Fitting a nanobody to a Knr4/Smi1-like protein

How does a binder grip a surface where oily and aromatic side chains lie among charges of both signs? It must cover the nonpolar groups while leaving each charge either a partner or access to water. That is the problem posed by our target, a Knr4/Smi1-like domain-containing protein from Gammaproteobacteria.

The target sequence: MKYKYVARVNIEDVHGIEKHFNVILPDDYKTVLPVLNRGKPSKDQLDISNRLECVVDYFINLSLVIQISKDINQENFIAVASDPFGNYYGYLKESNHISPIYFWDHEVNKFTKCSNSFSDFIKLLY

The starting nanobody: QVQLQESGGGLVQAGGSLRLSCAASGNIDDNYLMGWYRQAPGKERELVASILGIDTTRYADSVKGRFTISRDNAKNTVYLQMNSLKPEDTAVYYCAATRLQRYSGVWIPVLGEHYWGQGTQVTVSS

Predicted complex (target, then binder):
Amino acid sequence: MKYKYVARVNIEDVHGIEKHFNVILPDDYKTVLPVLNRGKPSKDQLDISNRLECVVDYFINLSLVIQISKDINQENFIAVASDPFGNYYGYLKESNHISPIYFWDHEVNKFTKCSNSFSDFIKLLY
Amino acid sequence: QVQLQESGGGLVQAGGSLRLSCAASGNIDDNYLMGWYRQAPGKERELVASILGIDTTRYADSVKGRFTISRDNAKNTVYLQMNSLKPEDTAVYYCAATRLQRYSGVWIPVLGEHYWGQGTQVTVSS
């Protein structure tokens, strides 16, 4: 897996996200941020249970995560990747769990689980 | 505001073809995600195909290779060419439009700018 256009990680953005959402981001995501923040993956396709040939466009620049949550009116959603159609992949904050990755389809306002973790999400890309 | 009007539905024998049209009121530019959805009796509405701009497309797996979405911005119209039709393709087909905005390298859906047509019936007989 190769990533293009990777942006520098600012640790203050990580802390800001954790404070804003009142969560601790999973370690498998945080440890790879220097490699993929804002990056475009060379393997960019995945299948989810109700949608084949989904696409990842860019991983989300940490500096935008809070603003994206506000702009899409999804206060409990922590975007980690985008597609080219205005949809997002990310964590959905619930009372006890922040490890599964969900796909948010903006056209029908529906969340679909993609994987049990960010590391597993990356392994789905082909 | 955008109003969408579908046409081109009808009764066709299995193996046949139909071309659906969706005429939009107002100027739909490259920032509008246009799509076709379908709903069979007793089932949820599902994505058939969508197009952003003139060449960024996606298709449901069940129609890939048989259906083609296209867009003519000069005519403010989106098309769905439906070939090799099967009885399973019988449904009401809806045109949809969502205004997107470009923001720091990602597409953000504009809240409240999501439009549906009234639908057109496609019936495929065996």
């Amino acid at each position: 897996m190769k990533y293009k256009y990777v942006a520098r990680v600012n640790i203050e953005d990580v802390h800001g996200i954790e404070k804003h959402f009142n969560v601790i981001l999973p370690d498998d995501y945080k440890t790879v941020l220097p490699v993929l923040n804002r990056g475009k993956p060379s393997k960019d396709q995945l299948d989810i249970s109700n949608r084949l040939e989904c696409v990842v466009d860019y991983f989300i620049n940490l500096s935008l995560v809070i603003q994206i949550s506000k702009d899409i009116n999804q206060e409990n959603f922590i975007a980690v990747a985008s597609d080219p159609f205005g949809n997002y992949y990310g964590y959905l904050k619930e009372s006890n769990h922040i490890s599964p990755i969900y796909f948010w389809d903006h056209e029908v306002n529906k969340f679909t689980k993609c994987s049990n973790s960010f590391s597993d999400f990356i392994k789905l890309l082909y | 505001q955008v109003q969408l009007q579908e046409s081109g539905g009808g009764l066709v024998q299995a193996g046949g073809s139909l071309r659906l049209s969706c005429a939009a009121s107002g100027n739909i530019d490259d920032n509008y995600l246009m799509g076709w959805y379908r709903q069979a009796p007793g089932k949820e509405r599902e994505l058939v195909a969508s197009i952003l701009g003139i060449d960024t497309t996606r298709y449901a797996d069940s129609v890939k290779g048989r259906f083609t979405i296209s867009r003519d911005n000069a005519k403010n119209t989106v098309y769905l060419q439906m070939n090799s039709l099967k009885p399973e393709d019988t449904a009401v087909y809806y045109c949809a439009a969502t205004r997107l905005q470009r923001y720091s390298g990602v597409w953000i859906p504009v809240l409240g700018e999501h439009y549906w047509g009234q639908g057109t019936q496609v019936t495929v007989s065996s």

Numbering runs sequentially along each chain, without an antibody scheme. Every structure and binding effect here is computed, not measured. Each design makes replacements in the template, meaning the best nanobody so far.

Is T57L, in CDR2, predicted to improve on the template? Result: no, the two are roughly equal. Threonine only grazes the target's F85, and leucine does the same, so the extra hydrocarbon apparently finds little to cover. We keep the starting template.

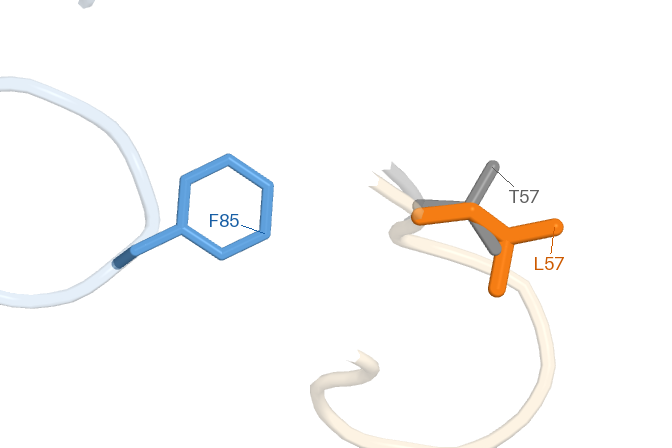
T57L beside target F85, with the old side chain gray, the new one orange and target residues blue. Throughout, dashed lines are the polar contacts of just the one model drawn; the discussion ignores those that don't recur across predictions.

Is S104D/P109L, in CDR3, expected to gain affinity? Result: no, predicted affinity falls sharply. In the template, S104 rests against target L64, while P109 nestles among target I72, G86, W104 and H106. The variant cannot be placed reliably on the target, so we have no new contacts to read and cannot divide the blame.

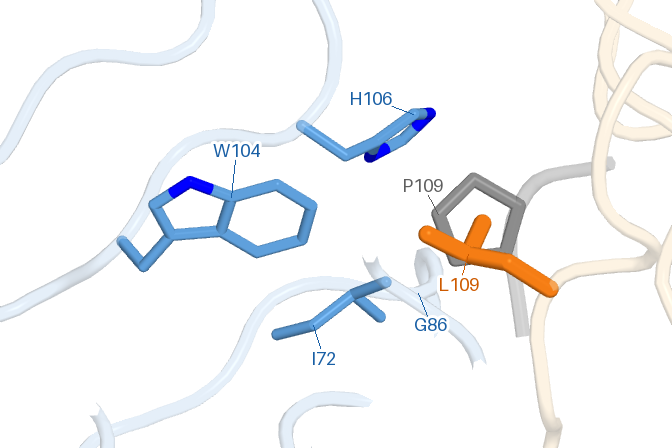
P109L with target I72, G86, W104 and H106.

Can you tell me whether L33F, in CDR1, improves the modelled affinity? Result: no, it drops. Leucine lies against target F85 and E107; phenylalanine keeps both and reaches H106 too. Meanwhile, target E107 trades a hydrogen bond with binder Y37 for one with T98. The larger ring may disturb its neighbours, though the contacts give no clear cause.

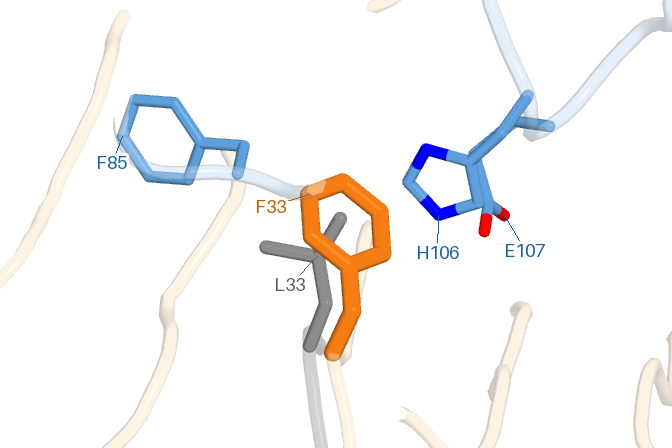
L33F with target F85, H106 and E107.

Would L33N/L100H, in CDR1 and CDR3, be likely to compromise the binder's hold? Result: yes, the predicted hold is far weaker. The template's L33 leans on target F85 and E107, and its L100 brushes target F85, G86 and H106. No trustworthy bound arrangement emerges for the variant. Making both leucines polar beside an aromatic patch is plausibly costly, but their separate effects are unknown.

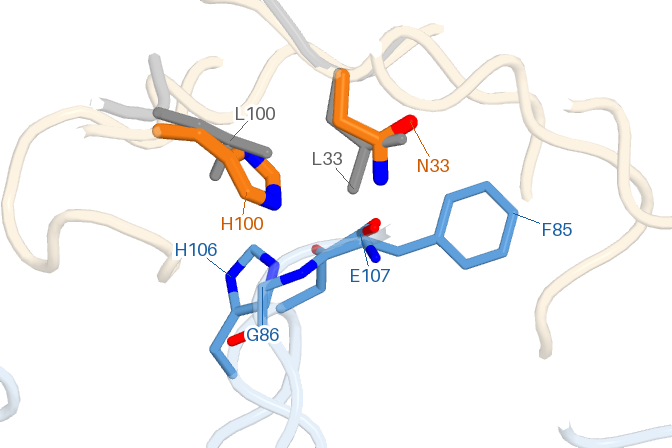
L33N/L100H laid onto the template's pose, with target F85, G86, H106 and E107.

Would you expect G105P, in CDR3, to improve on the template? Result: yes, it is a predicted improvement. Glycine hardly reaches target Y58, whereas proline settles against both Y58 and R38. Its ring supplies packing surface and may also stiffen the loop, apparently outweighing the lost contacts of binder S104 with target L64 and binder W107 with target P84. G105P enters the template.

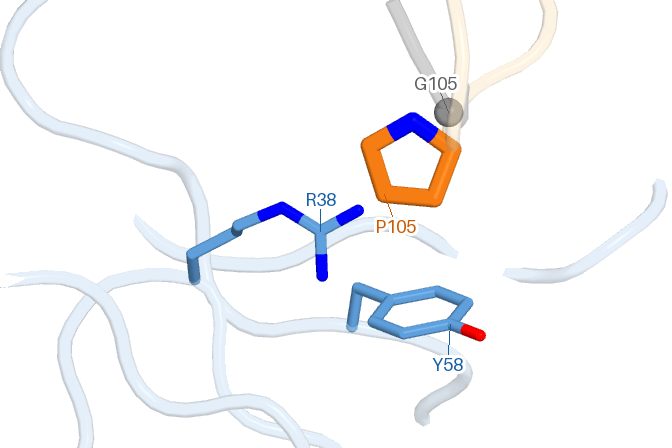
G105P with target R38 and Y58.

Is Q101R/H114K, in CDR3, an affinity-gaining pair? Result: yes, computed affinity improves. Binder Q101 has no lasting partner, but arginine forms a salt bridge with D71 on a target helix. Lysine at 114 keeps histidine's hydrogen bond to the backbone of target E107, while giving up its packing there. The new charge pair is an attractive explanation, although neither replacement is tested alone. Both are carried forward.

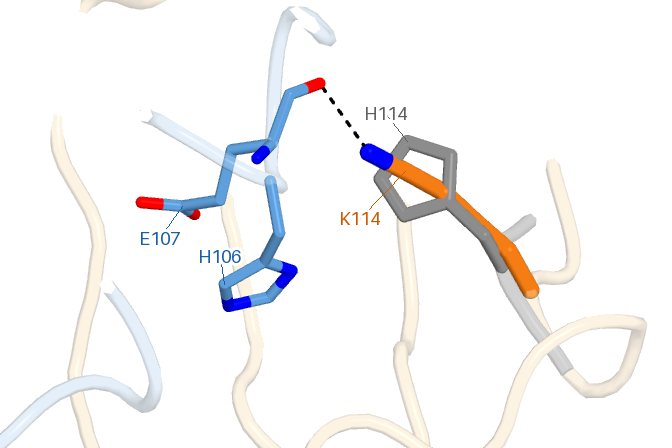
H114K with target H106 and E107.

Could you say whether P109S, in CDR3, improves affinity for the target? Result: no, predicted affinity drops steeply. Proline fits among target I72, G86, W104 and H106, and serine retains only H106. More distant contacts go too, including the salt bridge from binder E44 to target K110. A small polar side chain seems a poor substitute for the ring in this niche. The template keeps P109.

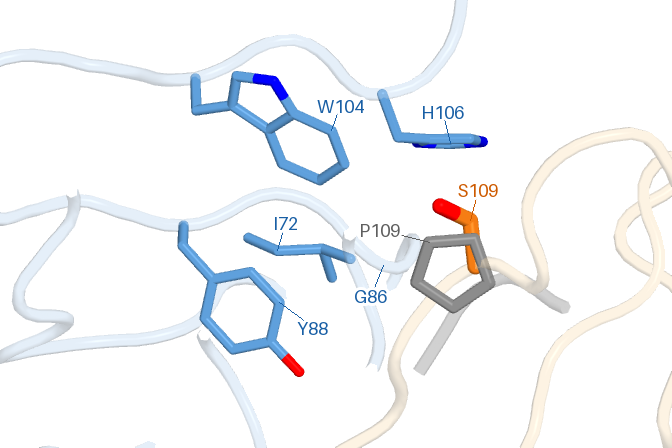
P109S with target I72, G86, Y88, W104 and H106.

Would T98N/I108T, in CDR3, loosen the binder's hold? Result: yes, the modelled hold weakens. Binder position 98 touches target H106 either way. At 108, isoleucine skims target I68, D71, I72 and Y88, while threonine makes a hydrogen bond to Y88. Elsewhere, binder Y37 and K64 lose hydrogen bonds to the target backbone. A new hydrogen bond must repay the cost of displacing water, and perhaps this one does not, but either replacement could be responsible. Neither is kept.

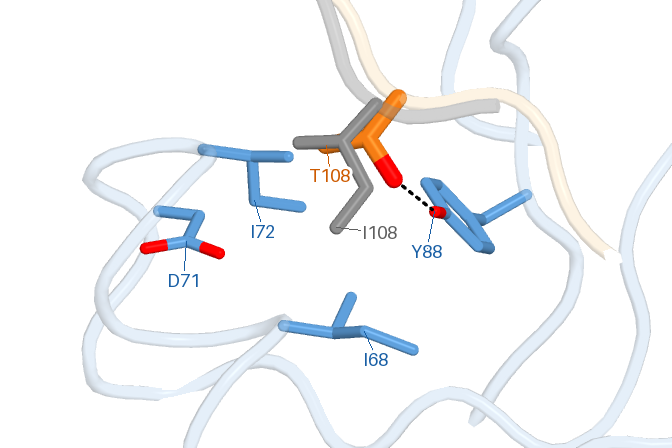
I108T with target I68, D71, I72 and Y88.

Is Y103T/S104D, in CDR3, predicted to be an advance on the template? Result: yes, an improvement. Tyrosine makes only glancing contact with target Q67 and D71, whereas the compact threonine sits against target L64. Serine scarcely meets target R38, whereas aspartate forms a salt bridge with it. Better packing and charge pairing may both contribute, and both replacements join the template.

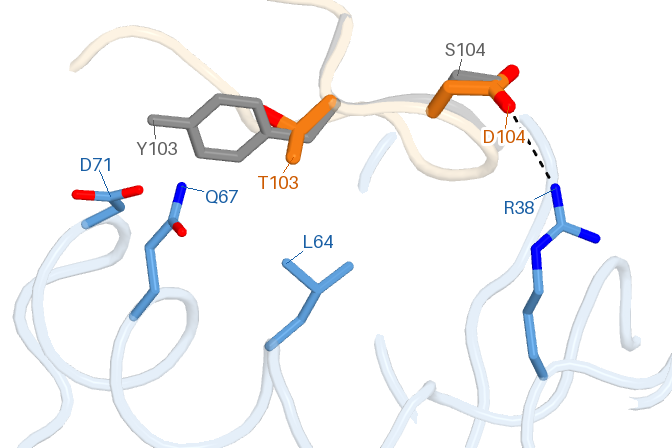
Y103T/S104D with target R38, L64, Q67 and D71.

Is D104Q, in CDR3, a replacement that gains affinity? Result: no, it reduces predicted affinity. Neutral glutamine gives up the salt bridge to target R38 and merely brushes target L64. Since this replacement comes alone, we can infer that the negative charge is useful here. D104 stays.

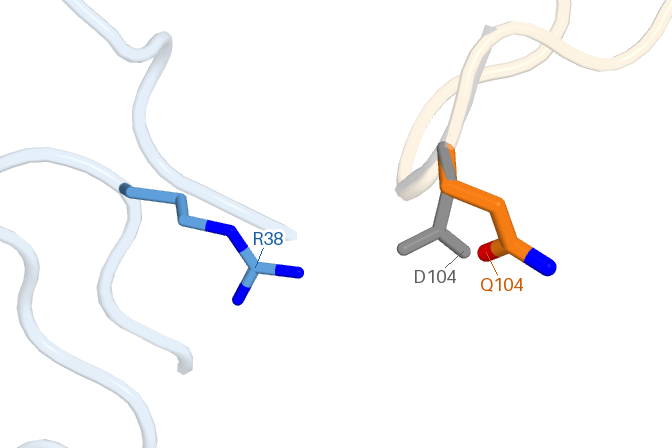
D104Q with target R38.

Can you tell me whether P109G, in CDR3, improves affinity? Result: no, computed affinity falls a long way. Glycine makes a hydrogen bond between its own backbone and that of target G86, but proline's packing against target I72, G86, W104 and H106 disappears. As with serine, the likely cost is an underfilled niche and a more flexible loop. The template is unchanged.

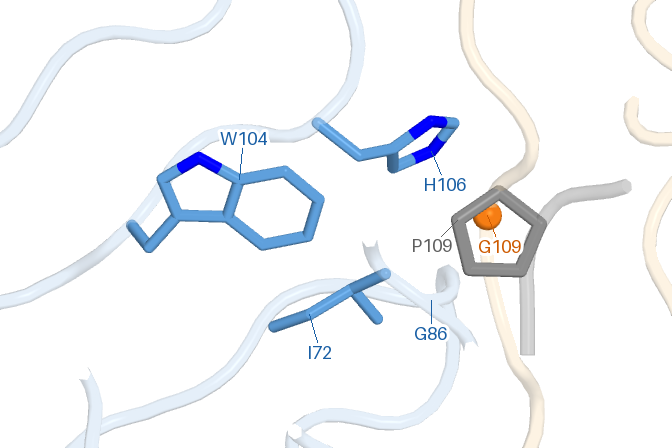
P109G with target I72, G86, W104 and H106.

Would R58I/P105R, in CDR2 and CDR3, compromise the hold? Result: yes, the prediction is a severe loss. Binder R58 forms salt bridges with target D105 and E107 and lies against target R51 and F85; isoleucine keeps only the F85 contact. Arginine at binder position 105 packs against target Y5, R38 and Y58 and hydrogen-bonds to Y58, but brings its positive charge close to that of R38. Either change could hurt, and we keep neither.

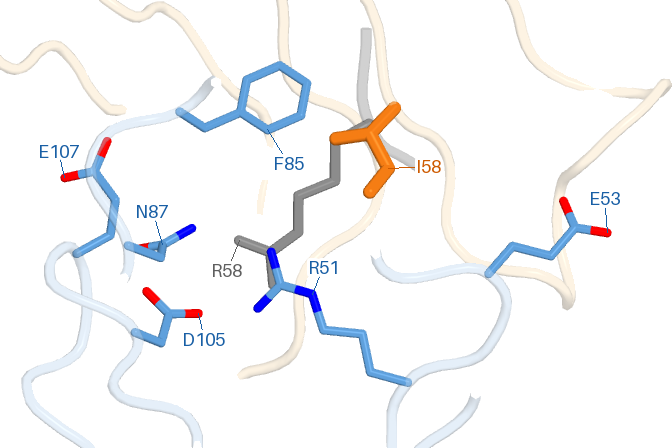
R58I with target R51, E53, F85, N87, D105 and E107.

Is R58W, in CDR2, predicted to improve on the template? Result: no, it is a large step backward. Tryptophan preserves the packing against target R51 and F85 and removes the like-charge encounter with R51, yet it cannot form salt bridges with target D105 and E107. Those bridges appear to be worth much more than the repulsion costs. R58 remains.

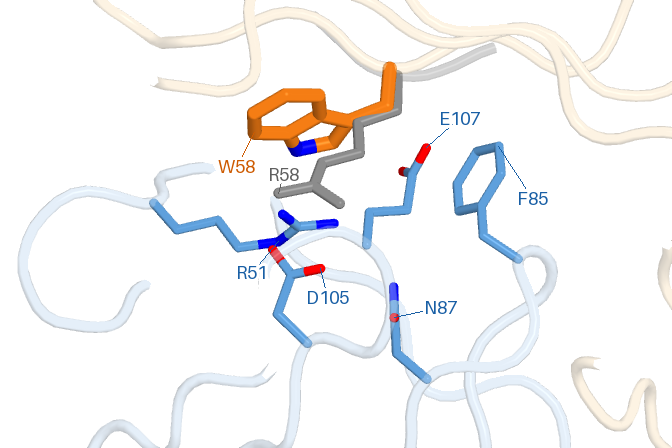
R58W with target R51, F85, N87, D105 and E107.

Does R58M/P105G, in CDR2 and CDR3, gain affinity? Result: no, modelled affinity is greatly reduced. Methionine is long and flexible like arginine and still meets target F85, but has no charge to offer target D105 and E107. Glycine surrenders proline's packing against target R38 and Y58, only grazing D57 and Y58. Both losses probably matter, given the earlier single replacements, and the template stands.

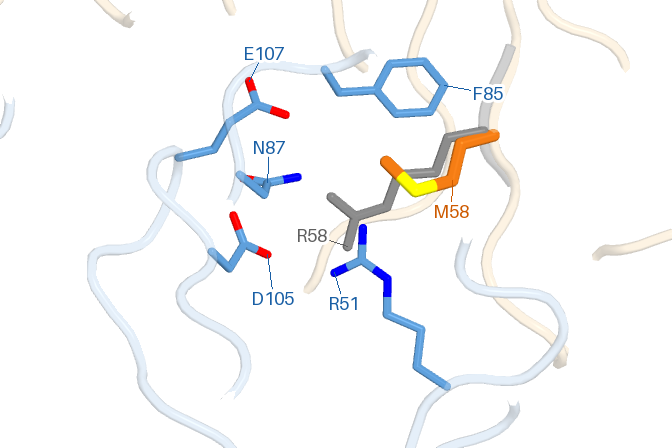
R58M with target R51, F85, N87, D105 and E107.

Could you say whether R58N, in CDR2, improves affinity? Result: no, predicted affinity drops heavily. Asparagine touches target F85, but the salt bridges to target D105 and E107 are gone. Aliphatic, aromatic and now polar side chains all fare poorly here, which points to arginine's charge and reach as the missing ingredients. We retain R58.

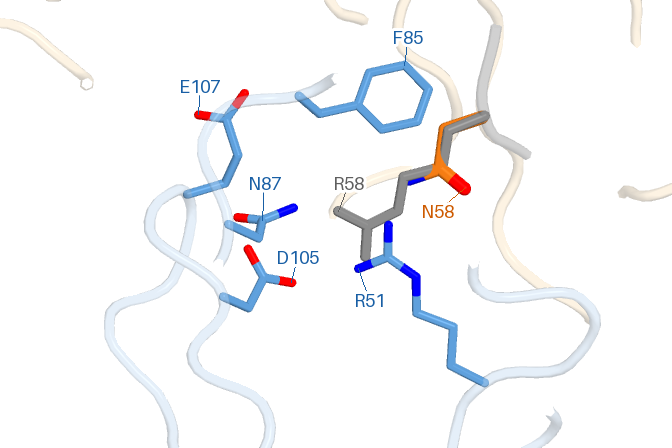
R58N with target R51, F85, N87, D105 and E107.

Would L33A/L111P, in CDR1 and CDR3, weaken the binder's hold? Result: yes, the computed hold is much weaker. Alanine loses leucine's packing against target F85 and hardly reaches E107. Proline at 111 keeps leucine's contacts with target I72 and N73 and adds D71. A gap at binder position 33 is the more visible suspect, but proline may also strain the loop, and this design cannot separate the two. Neither is adopted.

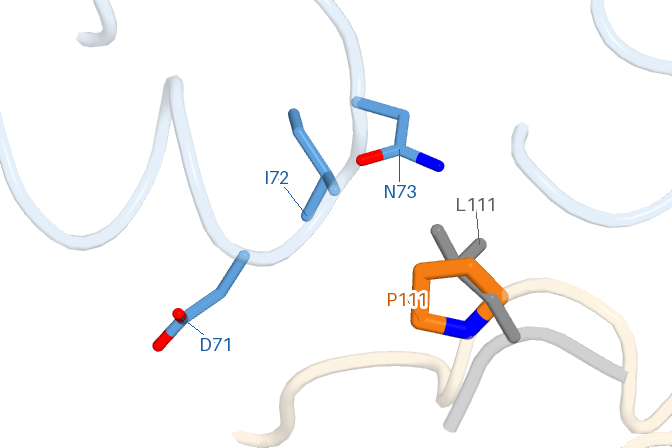
L111P with target D71, I72 and N73.

The best design overall is therefore Q101R/Y103T/S104D/G105P/H114K, with every replacement in CDR3. It is predicted to bind far better than the starting nanobody, and its interface is modelled with confidence.

Its sequence: QVQLQESGGGLVQAGGSLRLSCAASGNIDDNYLMGWYRQAPGKERELVASILGIDTTRYADSVKGRFTISRDNAKNTVYLQMNSLKPEDTAVYYCAATRLRRTDPVWIPVLGEKYWGQGTQVTVSS

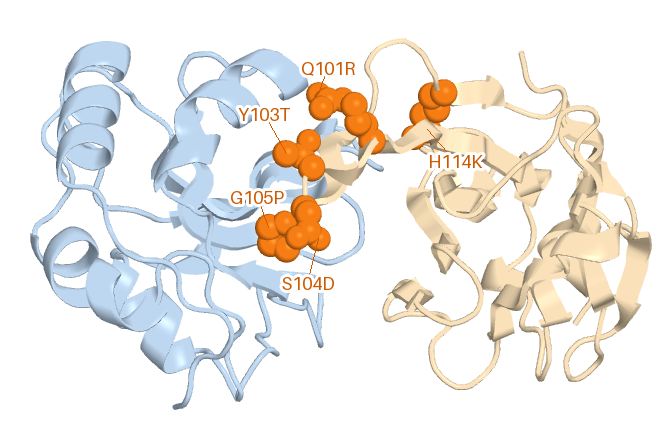
The whole final complex, with the target pale blue, the binder pale orange and the side chains that differ from the start as orange spheres.

What, then, does this target want from a binder? The predictions favor two anchors: arginine at binder position 58, paired with target D105 and E107, and proline at 109, seated among target I72, G86, W104 and H106. At binder position 33, beside target F85, they favor leucine over the bulkier phenylalanine, and paired replacements that make it small or polar also fare badly.

Around those anchors, the predictions favor a negative charge at binder position 104 for target R38, and proline at 105 against target R38 and Y58. Binder R101 facing target D71, T103 against target L64, and K114 at the backbone of target E107 belong to the preferred design too, though each is supported only as part of a pair. They argue against neutralizing binder position 58 or 104, removing the ring at 109, and trading snug packing for an isolated hydrogen bond.